The target, large ribosomal subunit protein mL53 from Streptophytina: MLKYLSKVRVEFNALDKRASSALEFLAQCNSRKARSSNPNCEVVVKRRTDNAPPVVAVTFTNGREEVMDGTSMAANQIRTKILEQAELMETEKMFRDAGYDWPVIIPMEEVEASRREMAMKAEKKAEKKIVSKTGTETKLS

The starting design, a 69-residue minibinder: SEAEKILKLMRQLLAKMRLKIRQMEEIVKRGPSPANRVEYESKKRLYNHNLELYNIMDFRYQRALAAAQ

The predicted pose of the binder on its target:
């Protein structure tokens, strides 16, 4: 979970009943598995005394920051969103290791041509299905 | 070539993701929970994103091969 994070900041009021997901997430960040995946990740806790909602803010190693509202998100939703971004960063690393630039810049002409080819493949698949469905009924020349 | 290397890695990644998605589909069928559905939908979004990227990269590569002939 912490592999691509440089900082995790969890803010909550200890008396706020809405803080349960943020506290659960904080516990996941302090697990041995999480800490061993990136011991350099800074985990910061800020205890608040006001009515501010619980917050989970993370900073990725590429500098991207995500701020999540602990009142609307369960701990597993917070984790899933972080992992989703982490998987995109794994894809970036894979491209860099293969010698490609990231993000991949593809001319719009190539994008449109690729989409046309995929549409043609889908049409042929659908046509093949229709022919097999009607092949005993119609003998087209 | 570099294009062949990245396409092979992308195919391996996509195959892994398909297997994970199949496993998650079974879990959701047996007892849908909001947590399991969120994780499932997230993995499907990532898969579709990676699949589109692969298709574009493969199209570019196939055009380059055709041009060399």
């Amino acid at each position: 979970m912490l592999k691509y994070l440089s900082k995790v900041r969890v803010e909550f009021n200890a008396l706020d009943k809405r803080a349960s997901s943020a506290l659960e997430f904080l516990a996941q960040c302090n697990s041995r598995k999480a800490r061993s995946s990136n011991p350099n990740c800074e985990v910061v806790v800020k205890r608040r005394t006001d009515n501010a909602p619980p917050v989970v803010a993370v900073t990725f190693t590429n500098g991207r920051e995500e701020v999540m509202d602990g009142t609307s998100m369960a701990a597993n939703q917070i984790r899933t969103k972080i992992l989703e971004q982490a998987e995109l960063m794994e894809t970036e690393k894979m491209f860099r290791d293969a010698g490609y630039d990231w993000p991949v810049i593809i001319p719009m002409e190539e994008v449109e041509a690729s989409r046309r080819e995929m549409a043609m493949k889908a049409e042929k698949k659908a046509e093949k299905k229709i022919v097999s469905k009607t092949g005993t009924e119609t003998k087209l020349s | 070539s570099e294009a062949e290397k990245i396409l092979k890695l992308m195919r391996q990644l996509l195959a892994k993701m398909r297997l994970k998605i199949r496993q998650m589909e079974e879990i959701v069928k047996r007892g849908p929970s909001p947590a399991n559905r969120v994780e499932y939908e997230s993995k499907k979004r990532l898969y579709n994103h990676n699949l589109e990227l692969y298709n574009i990269m493969d199209f570019r590569y196939q055009r380059a091969l055709a041009a060399a002939q």

The site is a mostly helical stretch of the target. Acidic E84 and E87 lead into a hydrophobic patch of L88, M94, F95 and A98, followed by a loop from Y100 to P107 and a helix bearing E110, S114 and R115. The binder lays two helices against it, and any residue numbered above 69 here is the target's. All structures and binding effects that follow are computed, not measured. Each candidate is compared with the baseline, the best design up to that point.

## Candidate 1: R60K

R60, on the binder's second helix, forms a salt bridge with target E110. With lysine there, the predicted grip loosens. The model no longer places the binder reliably. The charge is unchanged, so the starting interface may be marginal enough to feel the loss of arginine's longer reach.

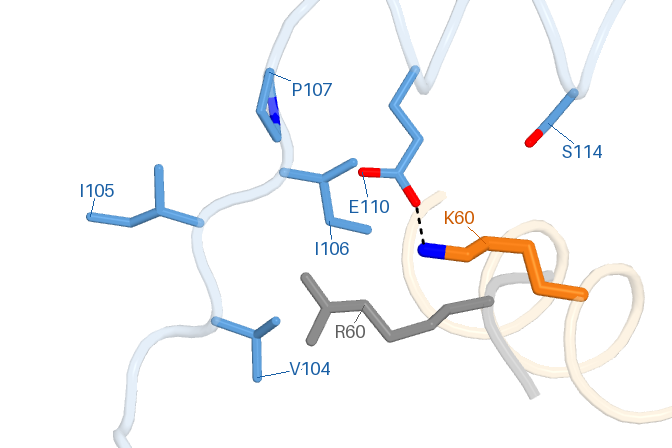
R60K near target E110, with the old side chain gray, the new one orange and target residues blue. Dashes in these pictures mark polar contacts in a single prediction; the description keeps to bonds found in a majority of the models.

## Candidate 2: V38E

V38, early in the second helix, rests against target Q77. Glutamate here is a probable large improvement, and it becomes the baseline. E38 lies against Q77 and T80, polar neighbors that plausibly suit a carboxylate. The first helix also resettles, with L13 taking over from I6 on target M94, F95 and A98, so the gain may not be purely local.

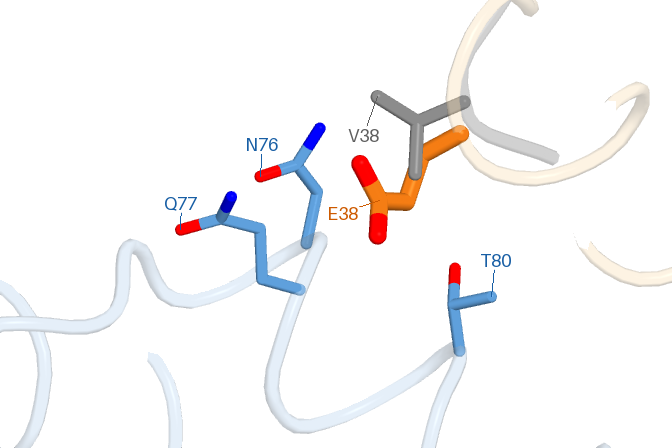
V38E beside target N76, Q77 and T80.

## Candidate 3: I56Y

I56, further along the second helix, touches target I106 and V111. For predicted binding, I56Y is beneficial, and it is carried forward. The ring keeps both partners and adds V104 and P107, while binder L53 gains W102 and V104. Binder R60 moves from E110 to Y100, and N50 loses a hydrogen bond to T91. Broader coverage of the hydrophobic loop probably outweighs what is lost.

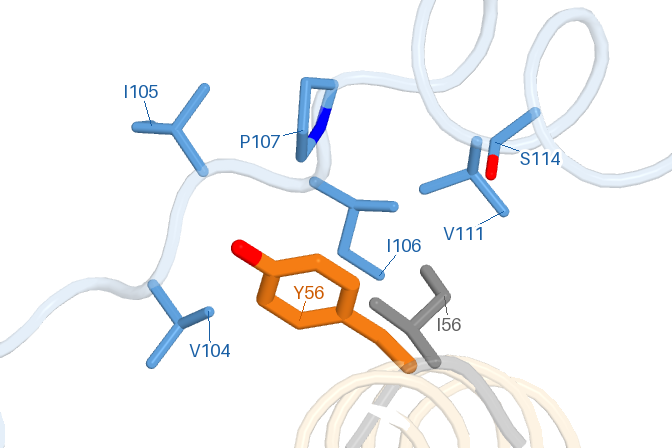
I56Y against target V104, I106, P107 and V111.

## Candidate 4: K16R

K16, on the first helix, leans on target M94. Taken on its own, K16R appears binding-neutral in the model and is not kept. Arginine makes the same contact, presumably through the aliphatic stem both residues share.

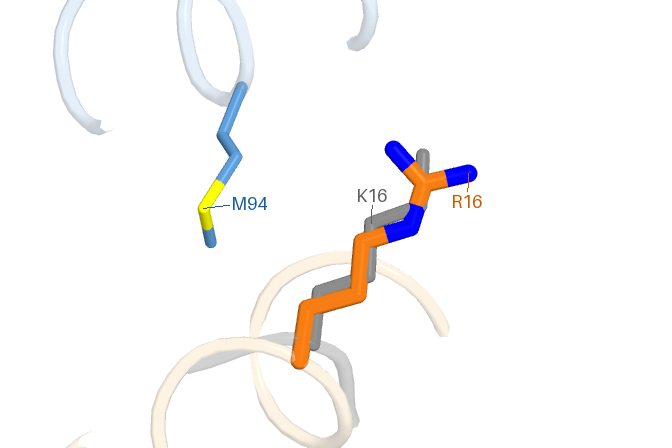
K16R next to target M94.

## Candidate 5: K16I

The same lysine on target M94 now becomes isoleucine. The computed grip neither tightens nor loosens, and K16 stays. I16 still meets M94, and a distant salt bridge appears between binder E39 and target R79. Some nonpolar surface seems to be enough here, with or without a charge.

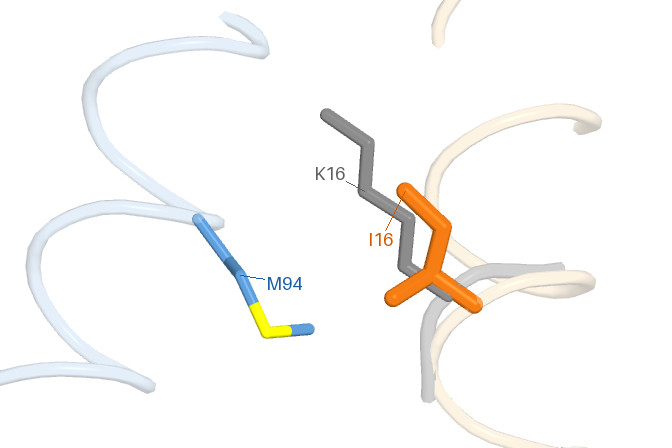
K16I next to target M94.

## Candidate 6: L9F/K16E/E38Q/L53F

In the baseline, L9 grazes target D97 and A98, K16 meets M94, E38 meets Q77, and L53 sits among F95, W102 and V104. The combination is a probable severe impairment. No dependable complex emerges. The new rings could crowd the patch, or E16 could repel nearby target glutamates, but these causes cannot be separated.

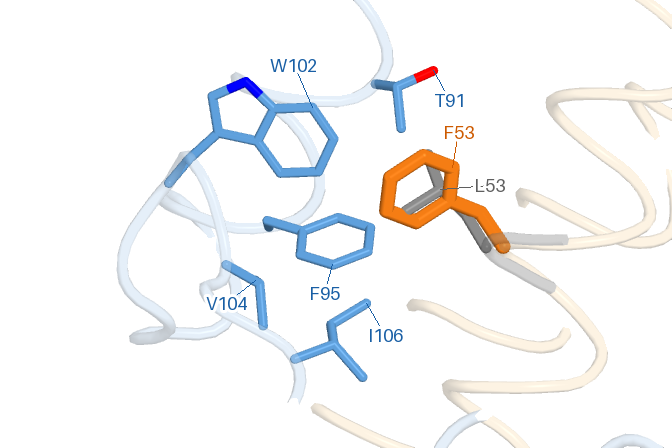
L53F, one mutation of this set, among target F95, W102 and V104.

## Candidate 7: P34A/K43A/Y56I/R60Y

P34 and K43 have no lasting target partner, whereas Y56 covers V104, I106, P107 and V111, and R60 lies on Y100. For predicted binding, the set is very harmful. The binder's position becomes uncertain. Giving up the tyrosine at 56 probably contributes, though the other mutations may too.

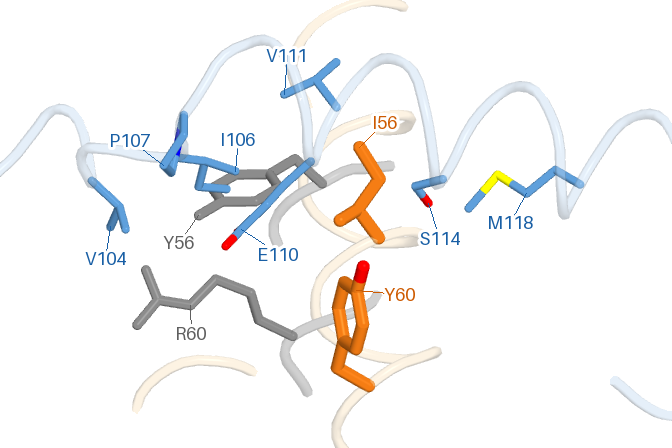
Y56I and R60Y near target V104, I106, P107 and E110.

## Candidate 8: K20R

K20, on the first helix, forms salt bridges with target E87 and E90 and touches M94. Alone, K20R appears neutral for modelled binding, so the baseline stands. Arginine retains the E87 bridge and M94 contact and hydrogen-bonds to T91 and the E87 backbone, but the E90 bridge goes, as does binder M24's contact with E87. It looks like an even trade.

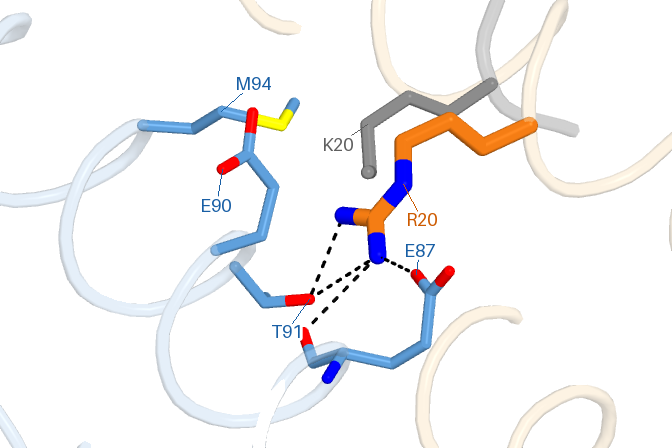
K20R among target E87, E90, T91 and M94.

## Candidate 9: L13F/E38N/R45M/R60G

L13 nestles against target M94, F95, A98 and Y100, E38 touches Q77, R45 pairs with E84, and R60 touches Y100. This variant's predicted grip loosens sharply. The model cannot settle on a binding mode. Methionine cannot replace the salt bridge and glycine tends to weaken a helix, but no single mutation can be blamed.

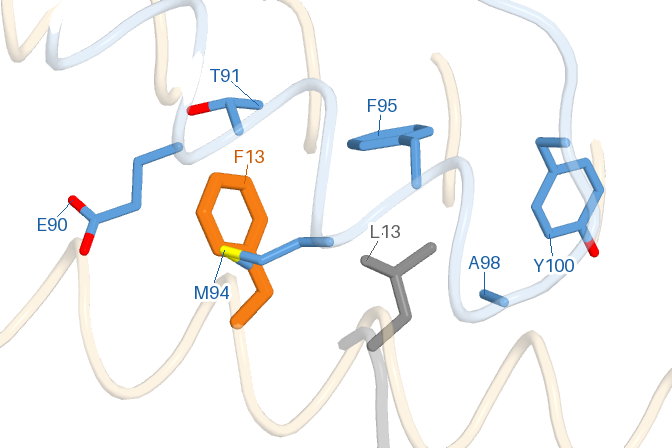
L13F near target M94, F95, A98 and Y100, with the variant laid onto the earlier design's pose.

## Candidate 10: H49L

H49, midway along the second helix, only brushes target L88 and W102. H49L is a probable wash and is left behind. Leucine makes just a glancing contact with L88, so its extra hydrophobicity likely buries little.

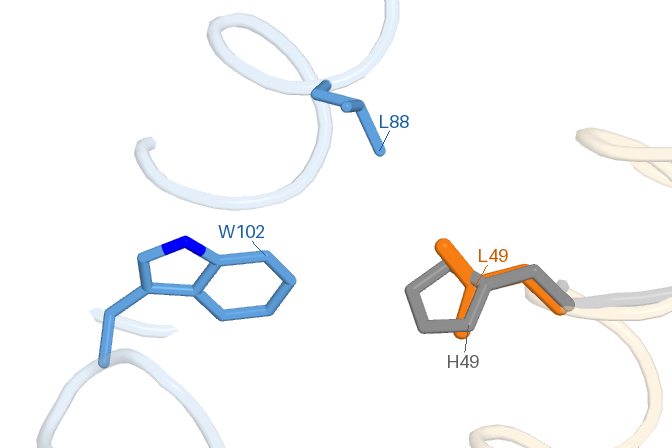
H49L near target L88 and W102.

## Candidate 11: E38Q/S42D/L46F/F59D

All four sit on the second helix: E38 touches target Q77, S42 hydrogen-bonds to E84, L46 lies across E84, E87 and L88, and F59 covers V111 and S114. Together the mutations are predicted to be very harmful to binding. No trustworthy placement remains. An aspartate facing E84 and another replacing a hydrophobic contact are both suspects, though neither is tested alone.

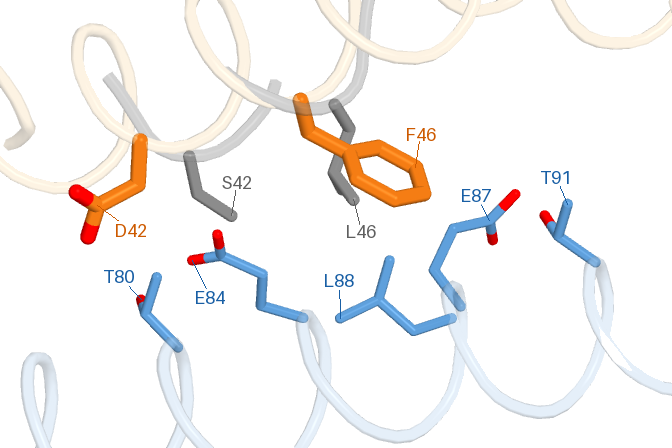
L46F and S42D near target E84, E87 and L88, with the variant laid onto the earlier design's pose.

## Candidate 12: L13E

L13 is the first helix's link to target M94, F95, A98 and Y100. By itself, L13E appears to disfavor binding strongly in the model. Glutamate touches only D97 and A98, putting like charges close together, and binder M17 and M24 lose F95 and E87, respectively. Lost hydrophobic packing, compounded by repulsion, is the likely cause.

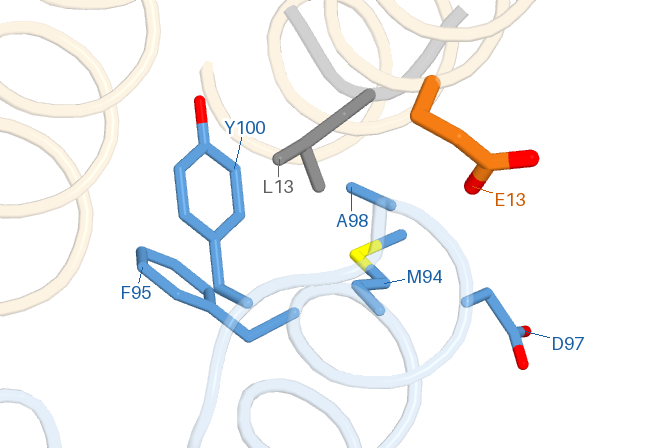
L13E near target F95, D97 and A98.

## Candidate 13: L53Y

L53 fits between target F95, W102 and V104. With tyrosine, the predicted grip is about the same, and leucine stays. Y53 keeps those partners, adds I106 and hydrogen-bonds to the V104 backbone. Binder H49 and N50 gain contacts while M24 and R60 lose theirs, so the site seems to accommodate a ring without net benefit.

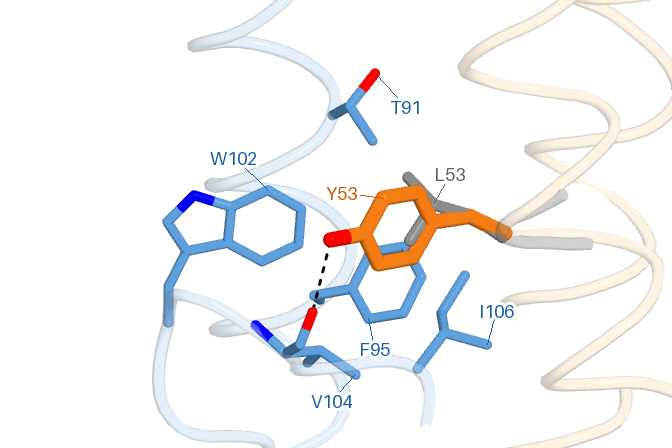
L53Y among target F95, W102, V104 and I106.

## Candidate 14: L13H

Histidine now replaces the leucine on target M94, F95, A98 and Y100. This is a probable impairment. H13 holds only A98, and new contacts from binder H49, N50 and Y56 do not compensate. Both polar replacements abandon M94 and F95, which suggests that nonpolar packing matters here; histidine's milder penalty fits its lack of a negative charge.

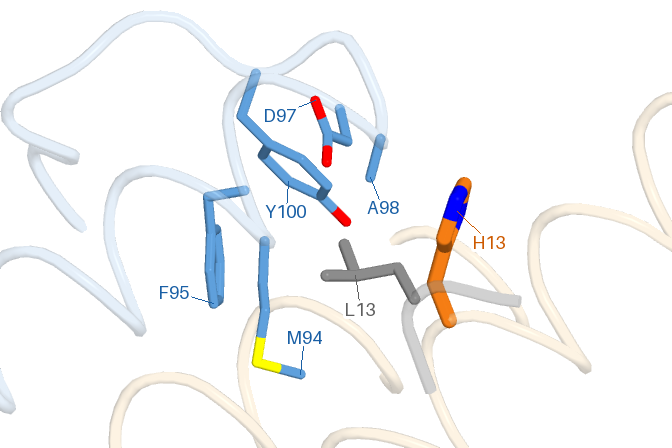
L13H near target M94, F95 and A98.

## Candidate 15: M17Y/Y56E/F59T/R60I

M17 touches target F95, Y56 spans the loop and V111, F59 meets V111 and S114, and R60 meets Y100. For computed binding, this set is very harmful. The docking becomes unreliable. Trading two aromatic rings for polar groups plausibly strips the cover from the loop and adjoining helix, although the individual effects are unknown.

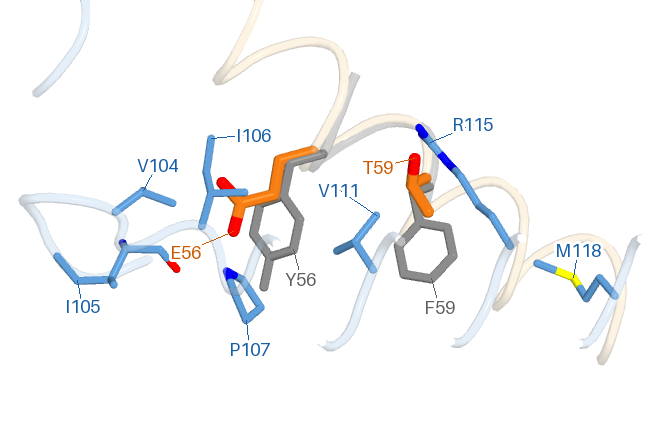
Y56E and F59T near target I106, P107 and V111, with the variant laid onto the earlier design's pose.

## Candidate 16: V28L/E38V/Y56I/R60K

V28 has no regular target contact, E38 touches Q77, Y56 covers the loop, and R60 lies on Y100. Taken together, the mutations appear to disfavor modelled binding. L28 stays unengaged, V38 meets Q77 and T80, and K60 pairs with E110, so lysine can make that bridge. I56 retains only I106 and V111, binder L53 loses W102 and V104, and S42 loses its bond to E84. Undoing two earlier gains is the simplest reading.

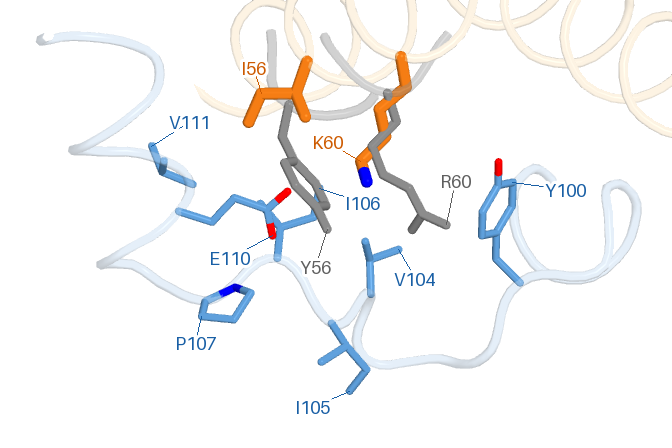
Y56I and R60K near target I106, E110 and V111.

## Candidate 17: K5R/R11I/D58R/R63P

K5 and R11 lie on the first helix, D58 and R63 on the second, and none consistently touches the target in the baseline. The predicted grip tightens, and all four mutations enter the baseline. R5 rests on target A98 and hydrogen-bonds to its backbone, R58 skims M118, and I11 and P63 remain off the interface. Binder L9 gains M94, F95 and Y100, while L13 gives up A98 and Y100 and M17 gives up F95. A reseated first helix may explain the gain, but the credit belongs to the set.

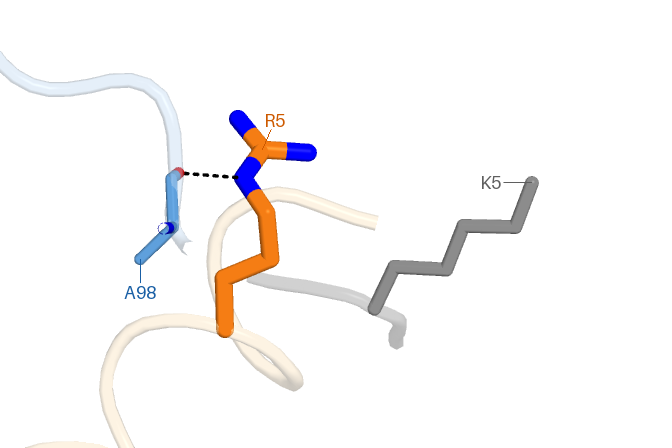
K5R beside target A98, with the old binder laid onto the new pose.

## Candidate 18: E2K

E2, at the start of the first helix, just grazes target Y100. E2K is a probable impairment and is dropped. Lysine grazes Y100 too, so the contacts offer no explanation. A positive charge at a helix's N-terminus, close to binder R5, might destabilize the helix.

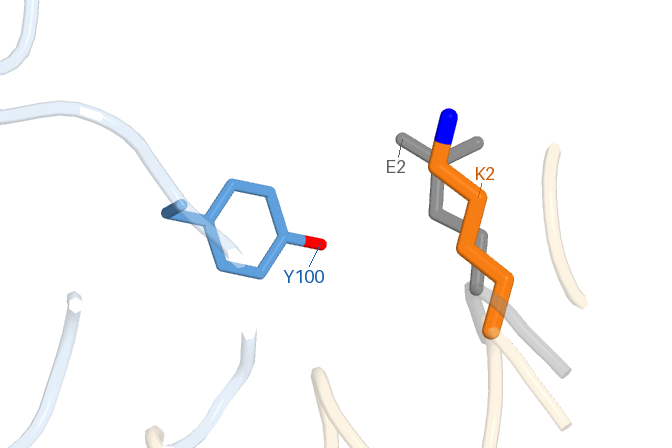
E2K near target Y100.

## Candidate 19: I6L

I6, a turn further along, makes faint contact with target Y100. For predicted binding, I6L is inconsequential, and the baseline holds. Leucine sits more firmly on Y100 and binder Y56 picks up V111, but M57 loses Y100, so the changes probably cancel.

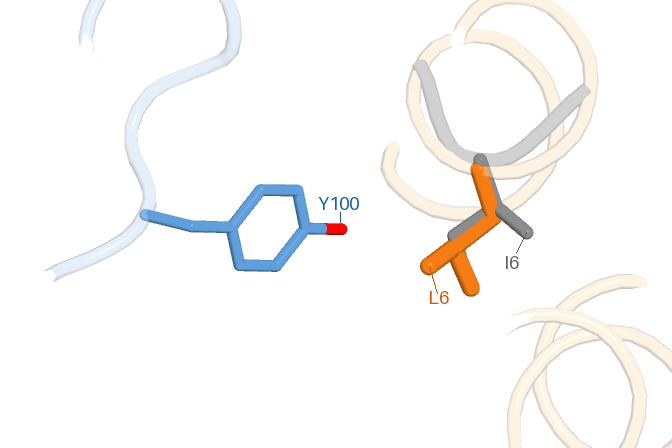
I6L beside target Y100.

## The resulting design

The best design is candidate 17, which carries K5R/R11I/V38E/I56Y/D58R/R63P. It is predicted to bind far better than the start, with a confidently modelled interface.

Its sequence: SEAERILKLMIQLLAKMRLKIRQMEEIVKRGPSPANREEYESKKRLYNHNLELYNYMRFRYQPALAAAQ

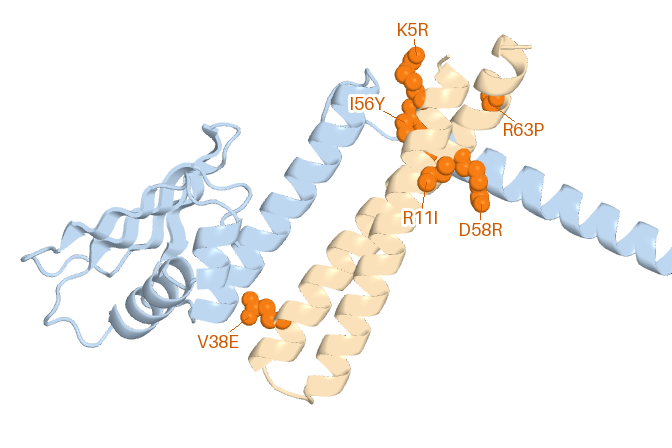
The final complex, target pale blue and binder pale orange, with side chains that differ from the start as orange spheres.

## What this target wants

The predictions favor continuous hydrophobic cover from target M94 and F95 through the loop. Binder L9, L13, L53 and M57 supply it around F95, and Y56 and F59 extend it over V104, I106, P107 and V111. The clearest evidence is for leucine over polar residues at 13 and tyrosine over isoleucine at 56. Position 53 accepts leucine or tyrosine.

Around that core, the models favor polar partners, above all glutamate at 38 beside target Q77. Binder S42 and R45 engage E84, with L46 packed alongside, and K16 and K20 meet the acidic E87/E90 edge, although the charge at 16 seems dispensable. R5 reaches the A98 backbone, but it is supported only as part of a set. Positions 6, 16, 20 and 49 tolerate the swaps tried without gain.

The predictions argue against polar residues at 13, especially an acid near target D97, against lysine at 2 or 60, and against changing several established contact residues at once.